We start with a nanobody that sits against the C-terminal tail and neighbouring loops of its target, a response regulator receiver domain from Rhodoferax.

The target: MKANSFKSDLIDILVVDDVPDAAESLAMLLEIDGYSVRMAFSAQDALDAIETSTPLCVLLDIAMPGMDGLDLARHLRAKFGDDVILVAVTGSSTLDPRVNAAFALVDHHFVKPVLASDIQKLFPPQRT

The starting nanobody, numbered sequentially along its chain: EVKLVESGGGLVQPGGSLRLSCAASGSISIFFQMGWYRQTPGKQRDLVADIYSIGVTHYGDSVKGRFTISRDNTKNTVYLQMNSLKPEDTAVYYCYGKTRKLVEYWGQGTQVTVSS

Co-folded model of the target and the binder:
């Protein structure tokens, strides 16, 4: 008997950040901890990725210059409601007005750098 | 507050099947994630299976291919269909739910015993 474990064992996370090095660094950290991670470097790339497969969690940089991070969050809430965990990720504190605007849309927000332990809180432990 | 109540446990022979139900006292749509853990004496609770709000499911390695989790929002119930049961599946099975605000809910547990 053969288990197809890697499909059902991996939590699918989409990282959205228009700074490729930032997205890649976070993606690598999460992959080491056993998550399935995809990256998108624009709002459109994120929408294309989601059409391919709906992630359980989207980490998006609300403060992305030249990118509609807040508009992406609105779109995802309109399309998926509460079915997807949305997490705002910023380089600034929660006092940033853009982060405050996101509070009604996202479930959580983290200030960079995001730790794997922050993400682990969102999903059930294997043992308790 | 919402309560989770398990049913469907019992004694079954190896190779047999059981269907566990977890009925919620309120809408299960509040749960981002629902699932089942199991516990044998002296051990921690192990994740058996879970189902997320978007319908994605996840299974522990030892049950993959034999167990199926599903949810019925109209009945506010989550099910665990357990086929090809083995003695090592003997445990107390707990229903579990987590909201997207990270509030956790647990049922009281139901005993499953697989023995000839």
């Amino acid at each position: 008997m053969k288990a197809n474990s890697f499909k059902s064992d991996l939590i699918d996370i989409l990282v959205v950040d228009d700074v490729p090095d930032a997205a890649e660094s976070l993606a690598m950290l999460l992959e080491i901890d056993g998550y399935s991670v995809r990256m998108a470097f624009s709002a459109q790339d994120a929408l294309d990725a989601i059409e391919t497969s709906t992630p359980l969690c989207v980490l998006l940089d609300i403060a992305m210059p030249g990118m509609d991070g807040l508009d992406l969050a609105r779109h995802l809430r309109a399309k998926f409601g509460d079915d997807v965990i949305l997490v705002a990720v910023t380089g600034s504190s929660t006092l940033d007005p853009r982060v405050n605007a996101a509070f009604a849309l996202v479930d959580h927000h983290f200030v960079k750098p995001v730790l794997a332990s922050d993400i682990q809180k969102l999903f059930p432990p294997q043992r308790t | 507050e919402v309560k989770l109540v398990e049913s469907g446990g019992g004694l079954v022979q190896p190779g047999g099947s059981l269907r566990l139900s977890c009925a919620a006292s309120g809408s299960i749509s509040i749960f981002f994630q629902m699932g089942w853990y199991r516990q044998t004496p002296g051990k921690q609770r192990d994740l058996v299976a879970d189902i997320y709000s978007i319908g994605v499911t996840h299974y522990g390695d030892s049950v993959k291919g034999r167990f199926t989790i599903s949810r019925d929002n109209t009945k506010n119930t989550v099910y665990l269909q357990m086929n090809s049961l083995k003695p090592e599946d003997t445990a107390v099975y707990y229903c579990y739910g987590k909201t997207r605000k990270l509030v956790e809910y647990w049922g009281q547990g139901t005993q499953v015993t697989v023995s000839s």

The nanobody's framework holds the tail, with Arg45 and Leu47 making backbone hydrogen bonds to the target's Thr128 and Gln126. CDR1 and CDR2 rest on the target's hydrophobic Leu56, Ile85 and Phe123, while CDR3 reaches its acidic Asp82 and Asp107. Every structure and outcome here is a computed prediction, and none comes from an assay. Each trial alters the best nanobody so far, which we call the parent sequence.

The first trial pairs Q33K in CDR1 with R100M in CDR3. Gln33 lies against the target's Pro124, and Arg100 forms salt bridges with its Asp82 and Asp107. The result is a predicted loss, so the parent sequence stays. No reliable pose emerges. Methionine cannot make those salt bridges, which may matter, but either substitution could be responsible.

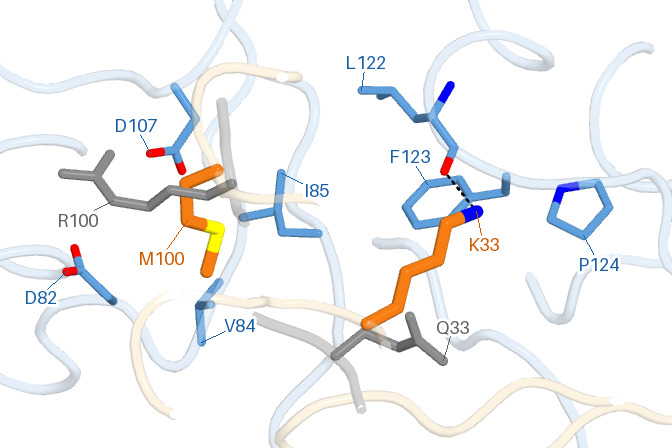
Q33K and R100M near the target's Asp82, Asp107 and Pro124, with old side chains in gray, new ones in orange and target residues in blue. Here and below, any dashes link polar atoms that lie close in one sampled model; the text goes by what most predictions agree on, which may be fewer bonds.

Next come F32R in CDR1 and I54L in CDR2. Phe32 contacts the target's Ile85 and Phe123, and Ile54 its Leu56 and Asp83. This variant is expected to be a stronger binder and becomes the parent sequence. The pose shifts, shedding some tail contacts. Arg32 still touches Ile85 and adds a salt bridge to Asp107, while Leu54 extends its packing to the target's Thr54 and Val84. Charge pairing and a snugger fit could both contribute.

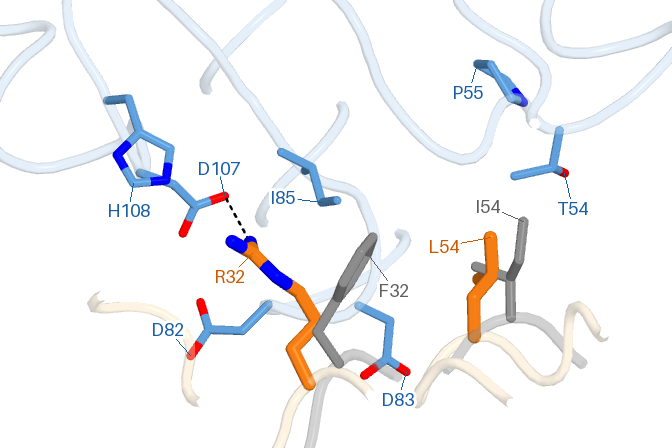
F32R and I54L with the target's Thr54, Asp83, Ile85 and Asp107.

Trial three combines Y52F in CDR2 with Y96H in CDR3. Tyr52 lies on the target's Leu56 and Phe123, whereas Tyr96 only grazes its Pro124. We get a large predicted loss and discard both. The model cannot place this nanobody with confidence, so we cannot tell whether the missing hydroxyl or the new histidine is to blame.

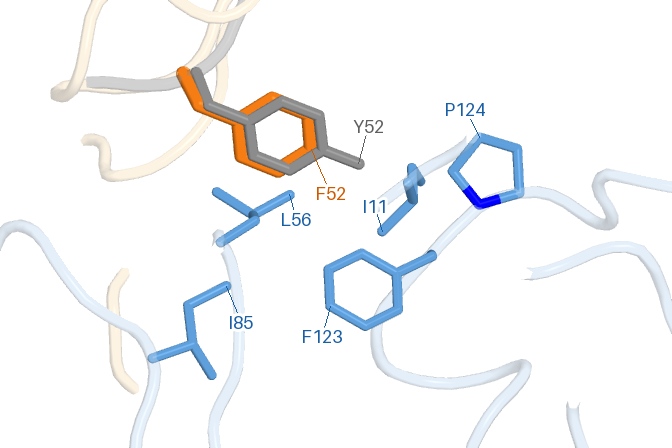
Y52F beside the target's Leu56, Phe123 and Pro124.

Now take R32T with Y52L. Arg32 bridges to the target's Asp107 and touches its Ile85, and Tyr52 covers its Leu56 and Phe123. A much weaker binder is expected, and the parent sequence stands. Again the pose is uncertain. Removing a charge and an aromatic ring together plausibly weakens two anchors.

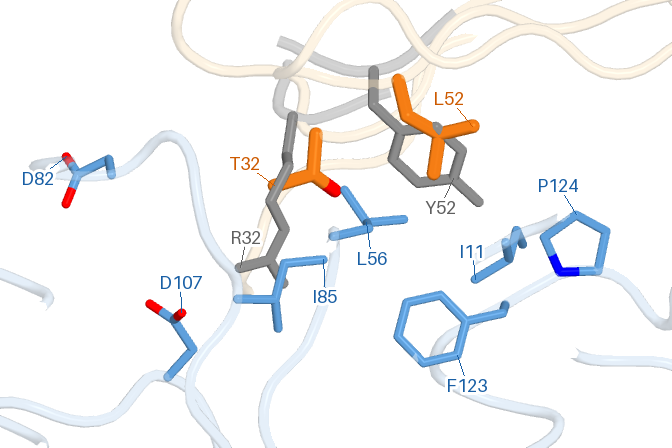
R32T and Y52L among the target's Leu56, Ile85, Asp107 and Phe123.

Trial five is a single substitution in CDR2, H58L, replacing a histidine that touches and hydrogen-bonds to the target's Gln126. The predicted gain is large, and Leu58 joins the parent sequence. It nestles against the target's Ile11 and Pro124, and the framework regains contacts with Arg127 and Thr128 in the tail. A nonpolar side chain probably suits this hydrophobic spot better, and may help the tail settle.

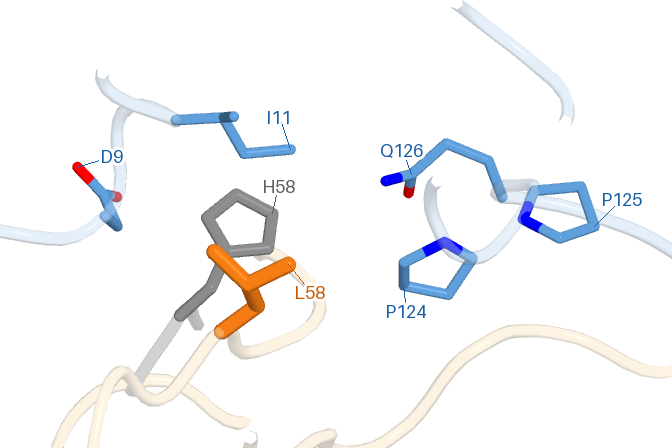
H58L with the target's Ile11, Pro124 and Gln126.

At the same position, L58P replaces the leucine lying on the target's Ile11 and Pro124. This gives a predicted loss, so leucine stays. Proline keeps Ile11 but loses Pro124. Its compact ring probably spans the patch less well, and it may also strain the backbone.

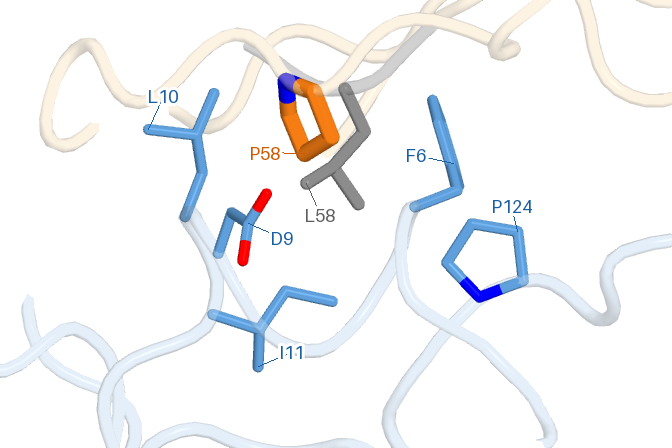
L58P near the target's Ile11 and Pro124.

Trial seven brings together Y52M and L54N. In the current parent sequence, Tyr52 rests on the target's Leu56, and Leu54 on its Thr54, Leu56, Asp83 and Val84. The pair is expected to bind much more weakly and is dropped. Met52 touches Leu56 and Pro124, while Asn54 trades the leucine's packing for a hydrogen bond to the backbone of Asp83. That lost packing is a plausible cost, though we cannot separate it from losing the tyrosine.

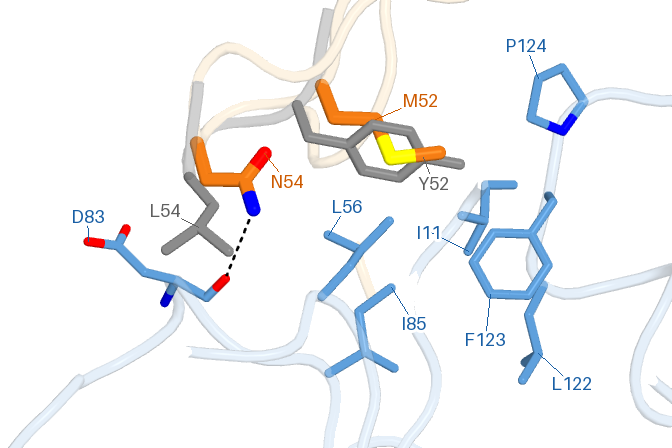
Y52M and L54N with the target's Leu56, Asp83 and Pro124.

Then we have L54I with L58Y. Leu54 occupies the target's patch around Leu56 and Val84, and Leu58 the one at Ile11 and Pro124. The outcome is a large predicted loss, and both leucines remain. There is no dependable pose to inspect. Isoleucine was compatible with the starting pose, which casts some suspicion on the tyrosine, but neither substitution is tested alone.

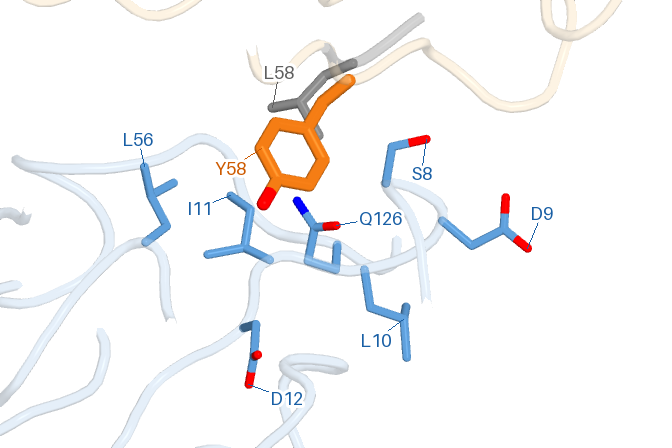
L58Y near the target's Asp9, Ile11 and Leu56.

Trial nine makes Y52R by itself, removing the ring that sits on the target's Leu56. We expect a far weaker binder and keep the tyrosine. Arg52 hydrogen-bonds to the backbone of the target's Asp83, the pose moves, and the framework's Tyr37 and Arg45 let go of Thr128. Tyrosine's particular shape and chemistry may hold the nanobody in register, which would fit the other variants at this position.

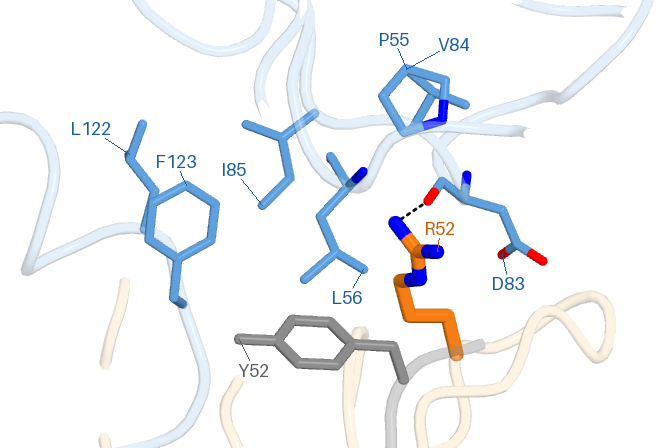
Y52R with the target's Leu56, Asp83 and Phe123.

Staying in CDR2, we turn to D50A and S53K. Asp50 lies against the target's Pro124, and Ser53 hydrogen-bonds to its Asp83. Together they yield a predicted gain, and both enter the parent sequence. Ala50 keeps the Pro124 contact, while Lys53 just brushes Asp82 and Asp83, so the contacts explain little. Removing a charge beside proline might help, as might adding positive charge near the acidic loop.

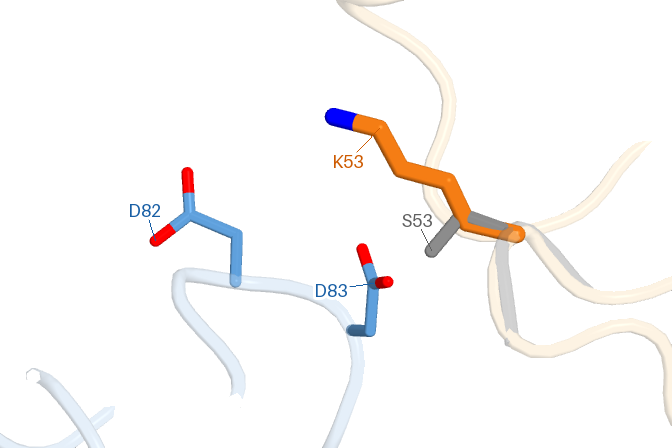
S53K beside the target's Asp82 and Asp83.

Trial eleven reverses a charge with R100D. Arg100 touches the target's Asp82 and pairs with its Asp107, although it also sits near its positive Arg77. A large loss is predicted, so arginine is retained. Asp100 now lies close to Asp107, and replacing attraction with repulsion is the likely cause.

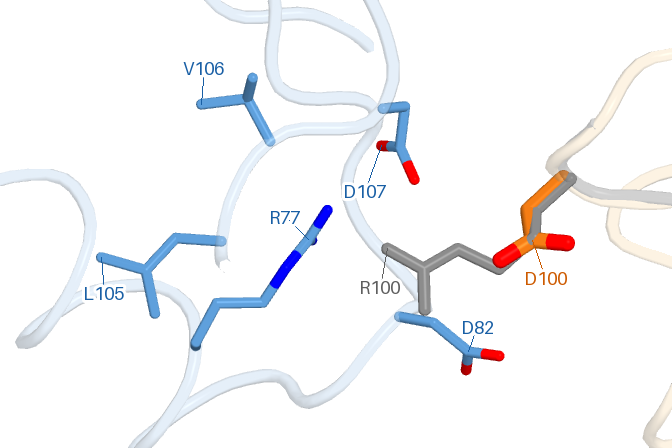
R100D among the target's Arg77, Asp82 and Asp107.

Next, R100Q comes with Y59F in CDR2. Arg100 has its salt bridge to the target's Asp107, while Tyr59 scarcely reaches its Asp9. This design is expected to be a weaker binder and is set aside. Gln100 hydrogen-bonds to Asp107, and Phe59 stays at the fringe, near the target's Phe6 and Asp9. A neutral hydrogen bond seems a poor replacement for the charge pair, although Y59F may contribute.

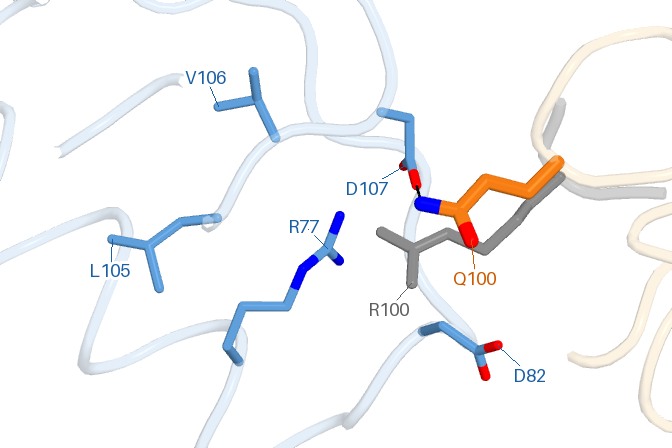
R100Q with the target's Arg77, Asp82 and Asp107.

Trial thirteen is V56T, at a CDR2 valine that touches the target's Leu56. Predicted binding is essentially unchanged, and the parent sequence keeps valine. Threonine preserves that contact and also meets the target's Leu10. The two side chains have similar shapes, and the hydroxyl appears to be tolerated.

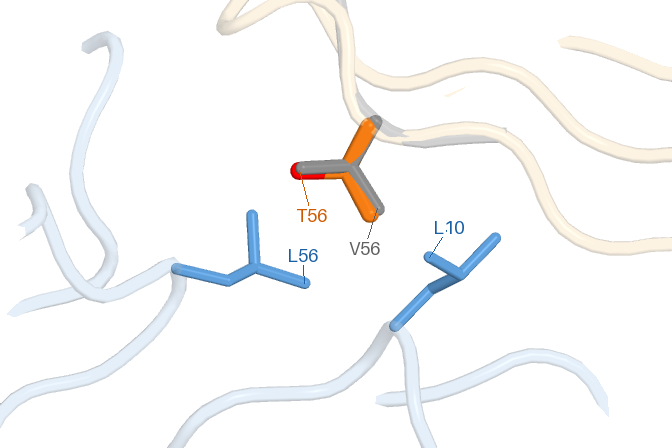
V56T next to the target's Leu10 and Leu56.

With L58E, a negative charge replaces the leucine on the target's Ile11 and Pro124. The substitution brings a predicted loss and is not kept. Glu58 holds on to Ile11 but not Pro124. A carboxylate is probably ill suited to this nonpolar surface, especially with the target's Asp9 nearby.

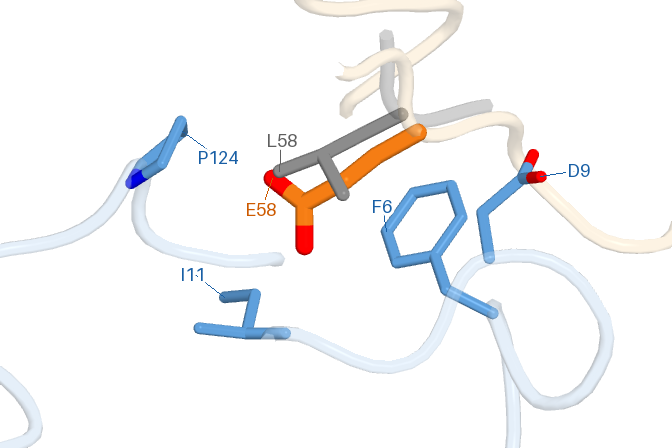
L58E with the target's Asp9, Ile11 and Pro124.

L58F puts an aromatic ring in place of that same leucine, the partner of the target's Ile11 and Pro124. The prediction comes out about level, so the parent sequence is unchanged. Phe58 gives up Pro124 but contacts the target's Phe6, Ile11 and Leu56. Other hydrophobic contacts can apparently make up for Pro124, something proline and glutamate do not achieve.

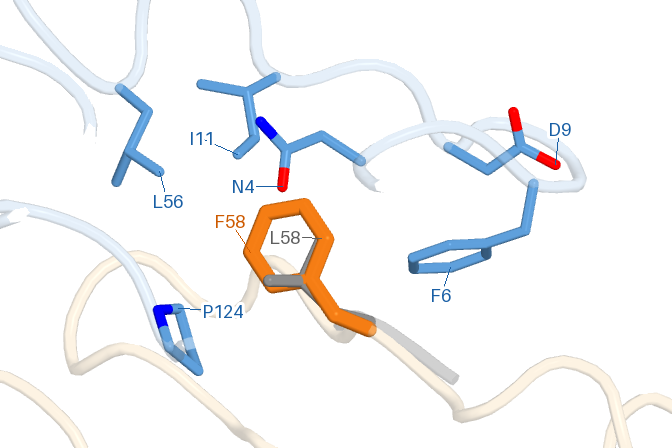
L58F among the target's Phe6, Ile11, Leu56 and Pro124.

The best design overall is the one from trial ten, carrying F32R, D50A, S53K, I54L and H58L. It is expected to be a much stronger binder than the starting nanobody, and its interface is modelled with confidence.

Its sequence: EVKLVESGGGLVQPGGSLRLSCAASGSISIFRQMGWYRQTPGKQRDLVAAIYKLGVTLYGDSVKGRFTISRDNTKNTVYLQMNSLKPEDTAVYYCYGKTRKLVEYWGQGTQVTVSS

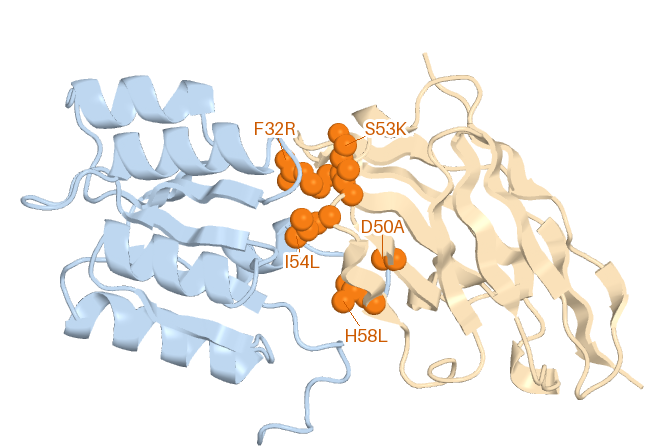
The whole final complex, with the target in pale blue, the nanobody in pale orange and side chains that differ from the start as orange spheres.

So what does this target want? The predictions favor a hydrophobic CDR2 face over its Ile11, Leu56 and Pro124. The clearest case is nanobody position 58, where leucine or phenylalanine does best and histidine, proline and glutamate fall short. Tyr52 is worth preserving, since every variant that replaces it is predicted to bind far more weakly, though only arginine is tested alone. Position 56 accepts valine or threonine.

Facing the target's Asp82 and Asp107, the predictions favor positive charge, with Arg100 the best supported. Arg32, Leu54, Ala50 and Lys53 also belong to the favored design, but they arrive in pairs, so their individual worth is uncertain. The framework's Tyr37, residues Gln44 to Leu47 and Trp106 complete the modelled interface by holding the target's tail. The predictions argue against an acid facing Asp107, against charge at positions 52 and 58, and against giving up hydrophobic packing just to add a hydrogen bond.